The target is an OmpR/PhoB-type domain-containing protein from Vibrio; the sequence shown may be a single domain of it.

Target sequence: MNNVLQKARTTDSTIRIGELNYNPFSRELSNSEGSVSLEQRNLDILELLLENVGIPQTSEDIIERIWDSKFVSKNVISNRISSLRATLRDLDQTNDPNKTLITYPKKGYYLNPESVSILDIKKKRLRQEKRKRKI

Starting nanobody, numbered sequentially along the chain: EVKLVESGGGLVQPGGSLRLSCAASGSTSNINVMGWYRQTPGKQRDLVADILTIGLTNYGDSVKGRFTISRDNTKNTVYLQMNSLKPEDTAVYYCYGFSYDQTEYWGQGTQVTVSS

The predicted pose of the binder on its target:
């Protein structure tokens, strides 16, 4: 299953990335202490990677998908990936961001499928809470 | 600290087959990519094939359809099955490892010679 973002949206679920939670509706990353919002382009890249978990996305794939007709260099993409890794490191002191957001030489970047999951337990609790409130 | 040890090279006639093995030892849990590059005298090393821990593979254009890479993550070993060998495949084949922290590891190389 590669499109974790779409699956989470269709099931009203939160996405786990390492020790972090990503809410696909508020578009915020959180840990036990709080939430942050990413700069728009970094957020777009994160969501592209969440649509393609385990499948490397080249710099060209990222540029074509996220930028319009502007000329964008591969250095812009590598800088954005470094910024995402820095955010992961700041929020998740347990996991190595290089093992969460992985470089595959000459083939691109991807999220480690072992680091990404959908929180099914949270979905069950939310449904149970909604039923209790209607009663 | 990762060490890569190749085996399986040798002399084979055109149309023949060889199977290369490369075992990784040391801090192998940090190795994301394993694979093979090859080099002829006076040229740079060229990708032959590589494979990720998740099983995703990549092949050089000149070997697609003839070579098959596989990986046993429990043994930290990568294999290259080389079929339909041609004289152009003659080279030193180097095992390659790439860590999640982007460190490259290289084996000492094994000679493959395809000659009648």
């Amino acid at each position: 299953m590669n499109n974790v973002l779409q699956k989470a949206r269709t099931t009203d679920s939160t996405i786990r990335i390492g020790e972090l939670n990503y809410n696909p509706f508020s578009r915020e990353l959180s840990n036990s202490e709080g939430s942050v919002s990413l700069e728009q382009r970094n957020l777009d890249i994160l969501e592209l990677l969440l649509e393609n978990v385990g499948i490397p996305q080249t710099s060209e794939d990222i540029i074509e998908r996220i930028w319009d007709s502007k000329f964008v260099s591969k250095n812009v993409i590598s800088n954005r990936i470094s910024s995402l890794r820095a955010t992961l490191r700041d929020l998740d002191q347990t996991n190595d961001p290089n093992k969460t957001l992985i470089t595959y030489p000459k083939k691109g970047y991807y999220l480690n499928p072992e680091s990404v999951s959908i929180l099914d337990i949270k979905k069950k609790r939310l449904r149970q809470e909604k039923r209790k409130r209607k009663i | 600290e990762v060490k890569l040890v190749e085996s399986g090279g040798g002399l084979v006639q055109p149309g023949g087959s060889l199977r290369l093995s490369c075992a990784a030892s040391g801090s192998t849990s940090n190795i994301n990519v394993m694979g093979w590059y090859r080099q002829t005298p006076g040229k740079q090393r060229d990708l032959v094939a590589d494979i990720l821990t998740i099983g995703l593979t990549n092949y050089g254009d000149s070997v697609k359809g003839r070579f098959t890479i596989s990986r046993d993550n429990t043994k930290n070993t990568v294999y290259l099955q080389m079929n339909s060998l041609k004289p152009e495949d003659t080279a030193v084949y180097y095992c390659y490892g790439f860590s999640y922290d982007q460190t490259e590891y290289w084996g000492q190389g094994t000679q493959v010679t395809v000659s009648s």

Every pose and every change in binding described here comes from a computer model that predicts how well each variant fits the target, and nothing has been measured in a laboratory.

## Trial 1: N32Q/Y100I

The first mutant lengthens a polar side chain in the binder's first loop (CDR1), Asn32 to Gln, and replaces an aromatic one in the third loop (CDR3), Tyr100 to Ile. The model cannot place the template firmly on the target, so neither old residue has a contact we can trust. Does the pair help?

By the model, this mutant is less likely to bind, and the template stays as it is. The new pose is just as uncertain, so contacts cannot explain the drop. Ile100 does lose the ring and hydroxyl of tyrosine, which may matter, but the two substitutions are not separated here.

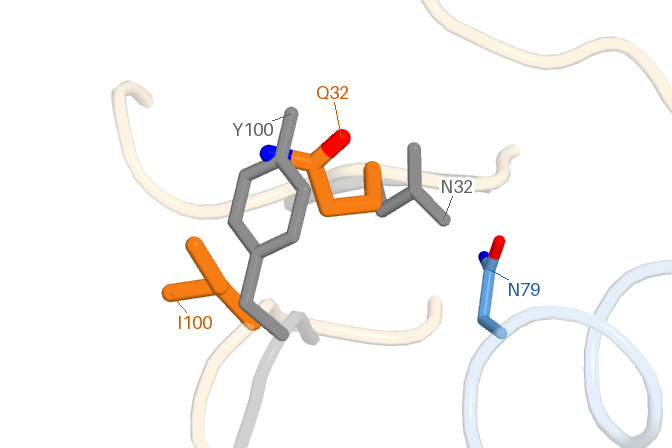
Close-up of N32Q/Y100I, with the old side chains in gray, the new ones in orange and the target's Asn79 in blue; the old binder is laid onto the new pose. In every panel, a dashed line is a polar contact in that particular model; the discussion ignores those that don't recur across predictions.

## Trial 2: N30K/D101E

Now the edits concern charge and length. In CDR1, neutral Asn30 becomes positively charged Lys; in CDR3, Asp101 becomes Glu, which keeps its negative charge on a longer arm. Neither old residue has a dependable contact in the template. Would you expect a gain from the added charge?

The model predicts weaker binding, and the template is kept. The pose is still unsettled, so there is no reliable partner for Lys30 or Glu101 and no contact-based reason for the result.

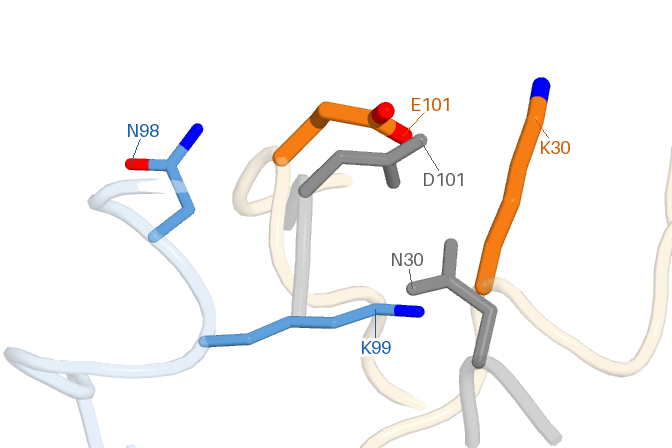
Close-up of N30K/D101E, with the target's Asn98 and Lys99 drawn.

## Trial 3: L56F/D101S

What if the second loop (CDR2) gets a bulkier greasy residue while CDR3 loses a charge? Here Leu56 becomes Phe and Asp101 becomes the small, neutral Ser. Once more, the template offers no trustworthy contacts for either position.

The model sees practically no difference between this mutant and the template, which therefore carries on unchanged. With the pose still unclear, we cannot tell whether both substitutions are neutral or whether one offsets the other.

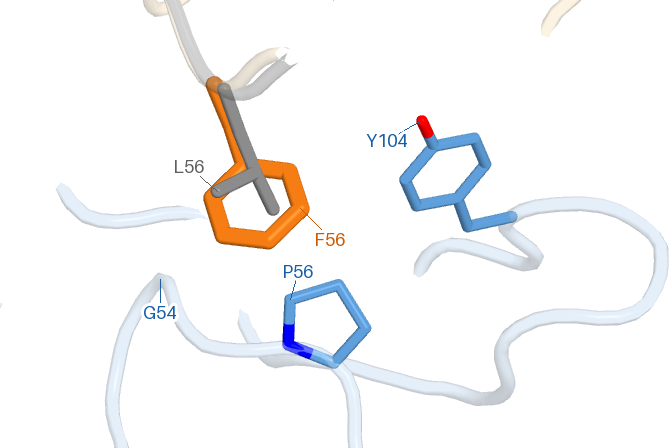
Close-up of L56F/D101S, with the target's Gly54, Pro56 and Tyr104 drawn.

## Trial 4: N30Y/Y100R

This mutant puts an aromatic ring into CDR1, Asn30 to Tyr, and takes one out of CDR3, where Tyr100 becomes the long, positively charged Arg. The template's contacts at both sites remain undefined. Can a ring in one loop make up for a ring in another?

Not according to the model, which rates the mutant less likely to bind; the template stands. No firm pose appears, so the cause is open. The result would fit a need for an aromatic residue at position 100, though Tyr30 could equally be at fault.

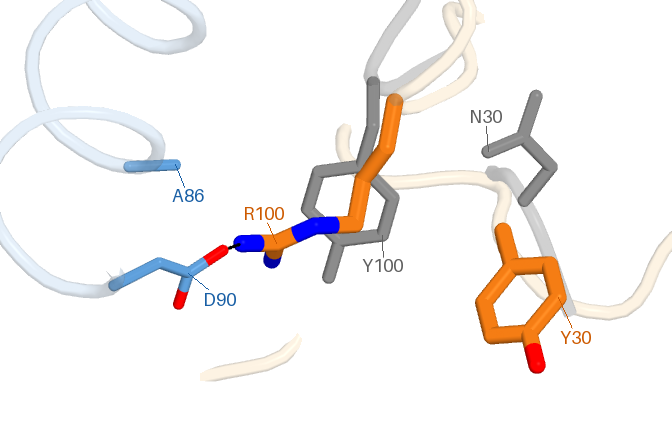
Close-up of N30Y/Y100R, with the target's Ala86 and Asp90 drawn and the old binder laid onto the new pose.

## Trial 5: D50L

A single substitution is easier to read. Asp50 sits at the start of CDR2 and carries a negative charge; Leu is similar in size but greasy and uncharged. The template's pose is too uncertain to say what Asp50 touches. Is the charge worth keeping?

Apparently so: the mutant is predicted to bind more weakly, and Asp50 stays in the template. Leu cannot form the polar interactions that Asp can, which is a plausible reason, although no dependable contact is available to confirm it.

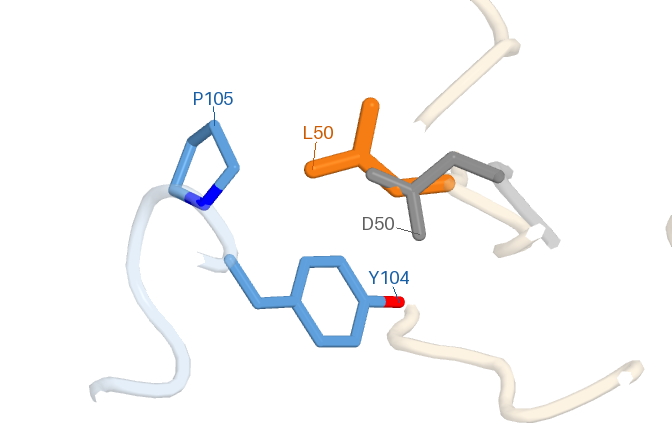
Close-up of D50L, with the target's Tyr104 and Pro105 drawn.

## Trial 6: T28V/S99G

Two small polar residues change next. In CDR1, Thr28 becomes Val, nearly the same size but without the hydroxyl; in CDR3, Ser99 becomes Gly, which has no side chain at all. As before, the template gives no reliable contacts. Could such modest edits matter?

By the model, this mutant is far more likely to bind, and it becomes the template. The nanobody now has a definite pose, yet neither Val28 nor Gly99 keeps a steady contact with the target. The benefit may therefore be indirect, perhaps through the shape of the loops, and the pair must share the credit.

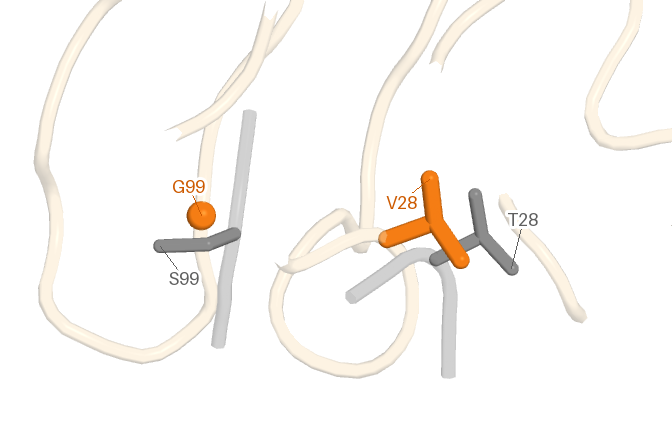
Close-up of T28V/S99G, where no target residue is close enough to be drawn.

## Trial 7: L52P/T53R

With a definite pose, old contacts can be named. In CDR2, Leu52 packs against the target's Tyr104 and Tyr110, two aromatic residues on its strands, while neighboring Thr53 has no steady contact. What follows if Leu52 becomes the stiffer Pro and Thr53 becomes the charged Arg?

This mutant is predicted to bind more tightly, and both substitutions join the template. Pro52 still packs on Tyr104 but gives up Tyr110, and Arg53 has no steady partner. Contacts alone do not account for the gain; a stiffer loop is one possibility, and the two edits are not tested apart.

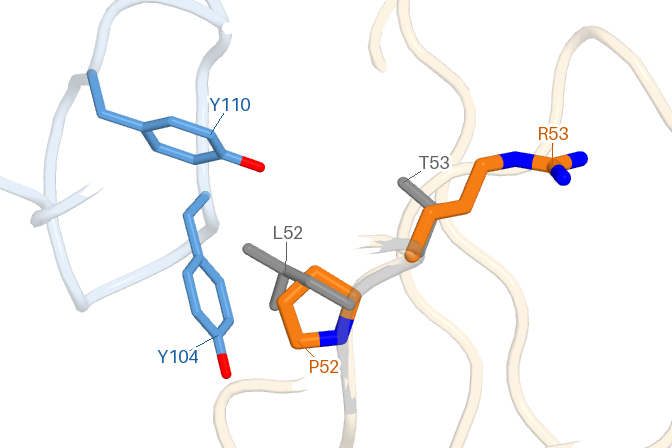
Close-up of L52P/T53R, with the target's Tyr104 and Tyr110 drawn.

## Trial 8: V33I

In CDR1, Val33 already packs on the target's Tyr104. Ile has the same greasy character and just one more carbon. Is there room for it?

It seems there is. The model makes the mutant more likely to bind, and as the only edit, V33I earns the credit and enters the template. Ile33 rests on the same tyrosine, so the likely reason is simple: slightly more greasy surface against an aromatic ring.

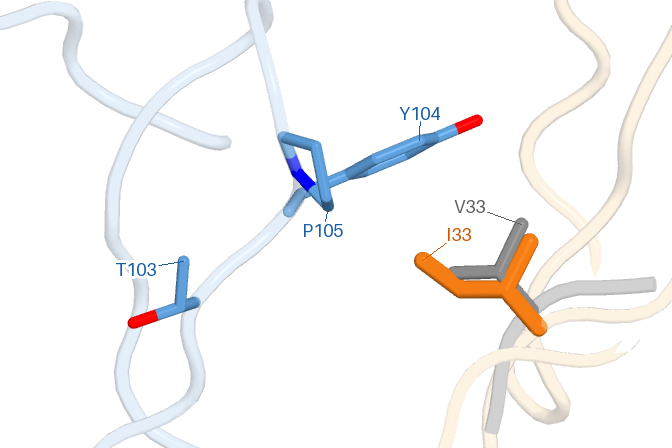
Close-up of V33I, with the target's Thr103, Tyr104 and Pro105 drawn.

## Trial 9: N58T

Asn58, toward the end of CDR2, packs on the target's Lys107. Thr is a little smaller, still polar and branched near the backbone. Would so mild a substitution leave the interface intact?

The mutant is far less likely to bind, by the model, so Asn58 remains. Surprisingly, Thr58 keeps Lys107 and even gains a hydrogen bond to the target's Tyr104. The losses lie next door: the binder's Ile54 leaves the target's Gly54 and Tyr110 for Glu114, and the binder's Leu56 no longer packs on the target's Pro56. That disturbed packing probably outweighs the new bond.

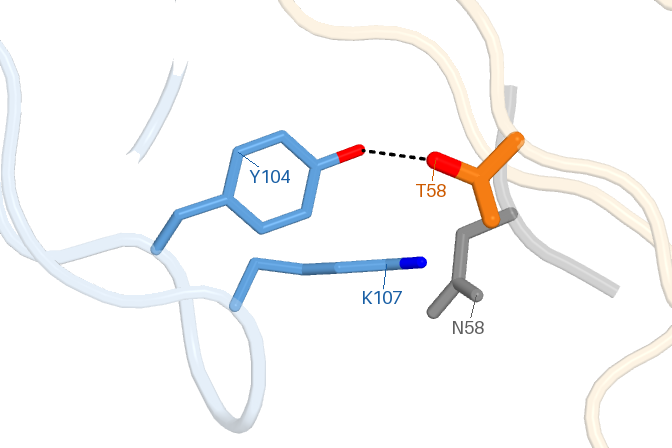
Close-up of N58T, with the target's Tyr104 and Lys107 drawn.

## Trial 10: P52L/N58D

Suppose Pro52, which packs on the target's Tyr104, goes back to Leu, while Asn58, packed on Lys107, becomes Asp. A negative charge beside a lysine looks attractive on paper. Does it pay off?

Much weaker binding is predicted, and the template is retained. The model loses its firm pose altogether, so neither new residue has a contact worth naming. Opposite charges alone evidently do not secure the interface here, but which substitution does the damage remains unknown.

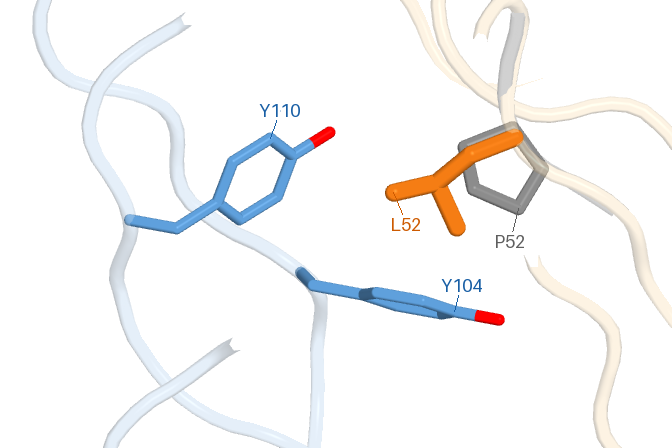
Close-up of P52L/N58D, with the target's Tyr104 and Tyr110 drawn and the variant laid onto the earlier design's pose.

## Trial 11: S29N/I33W

If Ile at position 33 is good, is something much larger better? This mutant replaces Ile33, which packs on the target's Tyr104, with Trp. It also turns Ser29, which only grazes the target's Lys99, into the bulkier Asn.

The model judges it far less likely to bind, and the template does not change. Trp33 actually gains contacts, packing on Tyr104 and Tyr110 and forming a hydrogen bond to Tyr110. Meanwhile Pro52 loses Tyr104, and the binder's Ile54 moves off the target's Gly54 and Tyr110 toward Glu114. The large ring system may crowd its neighbors out, while Asn29 still only brushes Lys99.

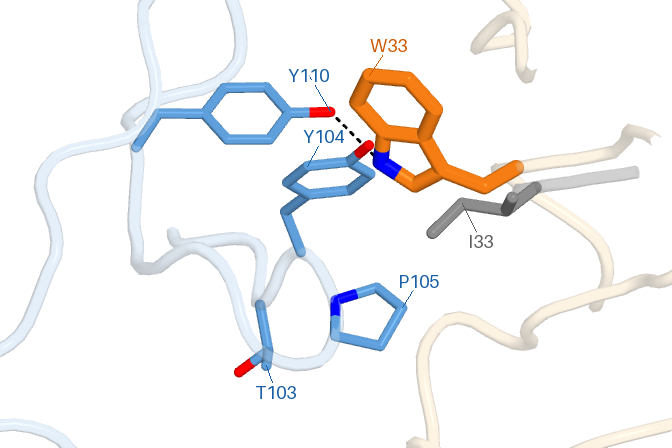
Close-up of S29N/I33W, with the target's Thr103, Tyr104, Pro105 and Tyr110 drawn.

## Trial 12: D50Y/P52I

The target's Tyr104 meets both residues edited here. Asp50 forms a hydrogen bond to it and packs on it; Pro52 packs on it too. Could Tyr at position 50 and Ile at position 52 hold the same spot with more bulk?

The prediction is for far weaker binding, and both original residues stay. No dependable pose survives. Tyr50 brings size but loses the negative charge, which may be poorly suited to this place, though Ile52 may contribute just as much.

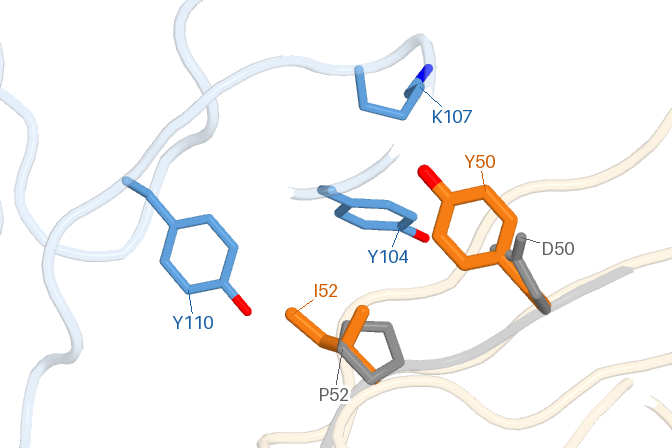
Close-up of D50Y/P52I, with the target's Tyr104, Lys107 and Tyr110 drawn and the variant laid onto the earlier design's pose.

## Trial 13: S29R/P52V

Here Ser29, with its glancing touch on the target's Lys99, becomes Arg, and Pro52, packed on Tyr104, becomes Val. What should a second positive charge near a lysine do?

By the model, the mutant is far less likely to bind, so the template holds. The firm pose disappears again. Repulsion between Arg29 and Lys99 is one reasonable suspect, but the loss of Pro52 is another, and this trial cannot choose between them.

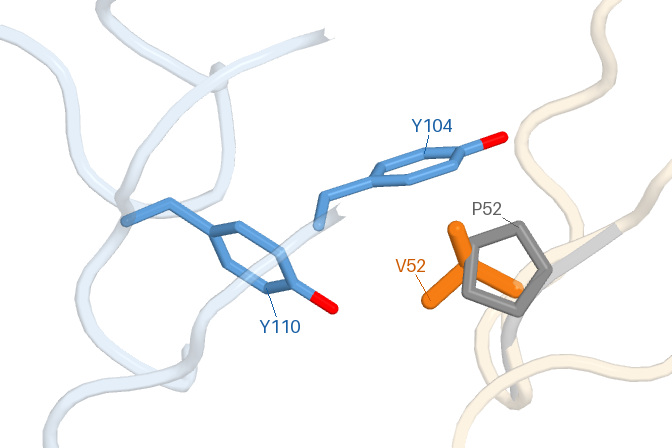
Close-up of S29R/P52V, with the target's Tyr104 and Tyr110 drawn and the variant laid onto the earlier design's pose.

## Trial 14: N58I/F98I

Can greasy Ile serve in two loops at once? In CDR2 it replaces Asn58, which packs on the target's Lys107; in CDR3 it replaces Phe98, whose ring packs on the target's Pro105.

The mutant is predicted to bind much more weakly, and the template persists. Yet the local contacts look healthy: Ile58 packs on Lys107 and Tyr104, and Ile98 keeps Pro105. As with N58T, the binder's Ile54 shifts from the target's Gly54 and Tyr110 to Glu114, and the binder's Leu56 drops the target's Pro56. That shared shift is the likeliest source of the loss.

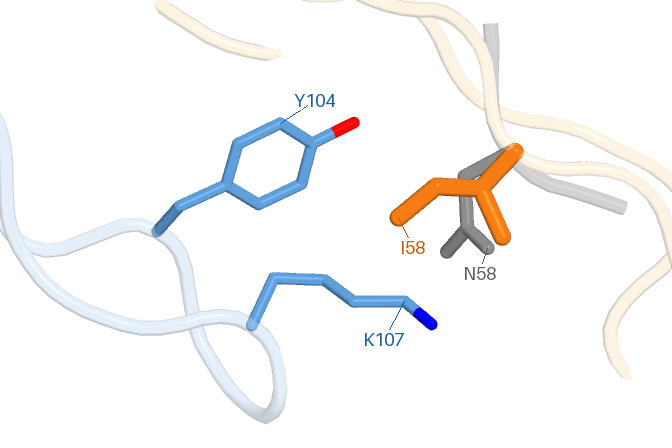
Close-up of N58I/F98I, with the target's Tyr104 and Lys107 drawn.

## Trial 15: Y100A

Tyr100, in the middle of CDR3, packs on three target residues: Asn98 and Lys99 in a helix and Ile102 in a strand. Ala trims the side chain to a stub. How much rests on that one ring?

A great deal, it appears: the mutant is far less likely to bind, by the model, and Tyr100 stays. Ala100 has no steady contact, and the whole nanobody settles in a different pose. With only one edit, the effect belongs to the lost side chain, which probably helps anchor the original pose.

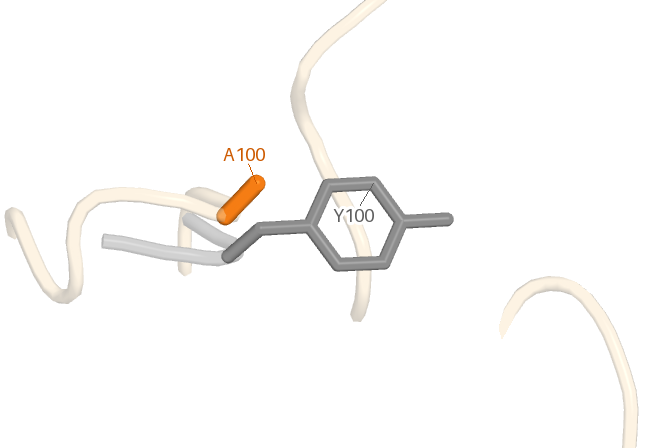
Close-up of Y100A, with the old binder laid onto the new pose and no target residue close enough to be drawn.

## Trial 16: P52L/Q102E

Gln102, in CDR3, packs on the target's Thr103, and the positively charged Arg85 belongs to the same target site. This mutant gives position 102 a negative charge, Gln to Glu, and returns Pro52, packed on Tyr104, to Leu. Does the charge find its partner?

It does, but the mutant is still predicted to bind far more weakly, and the template goes on as before. Glu102 forms a salt bridge with Arg85 and a hydrogen bond to Thr103, while Leu52 packs on both Tyr104 and Tyr110. Elsewhere, the binder's Ile54 loses the target's Gly54 and Tyr110, and Asn58 loses Lys107. Those losses may outweigh the gains, whichever edit causes them.

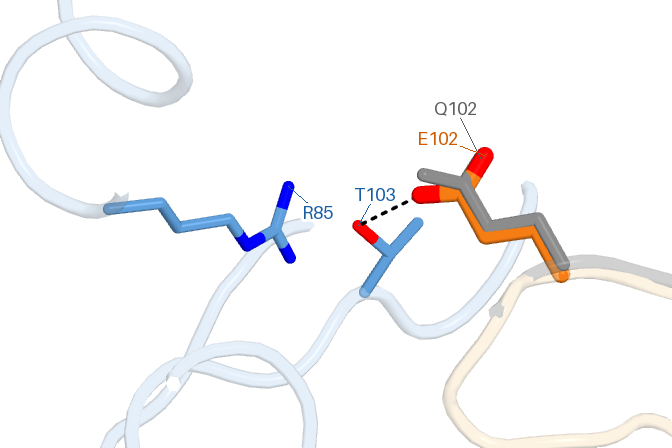
Close-up of P52L/Q102E, with the target's Arg85 and Thr103 drawn.

## Trial 17: L56F

L56F returns, this time alone and on a template with a definite pose. The binder's Leu56 packs on the target's Pro56, in a loop. Would a larger, aromatic side chain cover that proline better?

The model finds the mutant less likely to bind, and Leu56 is kept. Phe56 gives up the proline and merely skims the target's Tyr104. Its greater size probably does not suit the space that Leu fills.

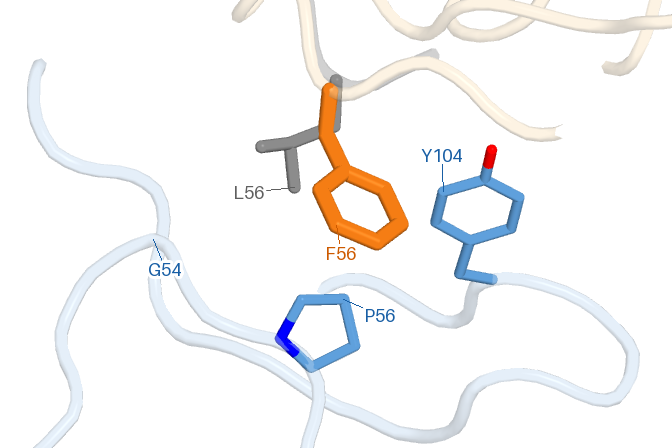
Close-up of L56F, with the target's Gly54, Pro56 and Tyr104 drawn.

## The design that remains

The best design is the template left by V33I. It carries T28V, V33I, L52P, T53R and S99G, and by the model it is far more likely to bind than the starting nanobody.

Final nanobody sequence: EVKLVESGGGLVQPGGSLRLSCAASGSVSNINIMGWYRQTPGKQRDLVADIPRIGLTNYGDSVKGRFTISRDNTKNTVYLQMNSLKPEDTAVYYCYGFGYDQTEYWGQGTQVTVSS

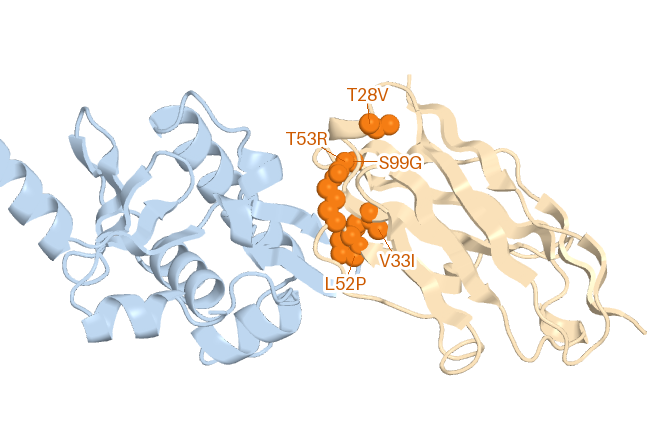
The whole final complex, with the target in pale blue, the binder in pale orange and the side chains that differ from the start shown as orange spheres.

## What this target wants from a binder

The predictions favor a snug, mostly greasy surface around the target's Tyr104 and Tyr110, framed by a few polar contacts. At position 33, a medium-sized greasy residue works: Ile improves on Val, while Trp, tested alongside S29N, does badly. Asp50 is worth keeping for its hydrogen bond to Tyr104; Leu alone and Tyr in a pair both lose ground. Pro52 looks favorable, but it arrived with T53R, and Leu, Ile and Val were tried in its place only alongside other edits.

Ile54 is never edited, yet it packs on the target's Gly54, Tyr110 and Pro113, and several poor mutants share the loss of some of those contacts. Leu56 suits the target's Pro56 better than Phe does. Asn58 tolerates little: Thr alone fails, and Ile and Asp fail in pairs.

In CDR3, an aromatic Tyr100 is the clearest need, since Ala alone costs both the pose and much of the predicted binding. Phe98 against Pro105 and Gln102 against Thr103 complete the contact, though neither is tested by itself. In CDR1, Asn32 forms a hydrogen bond to Tyr110, and the one mutant that changes it, also in a pair, fares worse.

T28V/S99G teaches a different lesson: residues without steady target contacts can still accompany a large predicted gain. What the predictions advise against is extra bulk at a filled position, or a new hydrogen bond or salt bridge bought at the expense of neighboring packing. Judge a substitution by the whole interface, not only by the contacts it makes itself.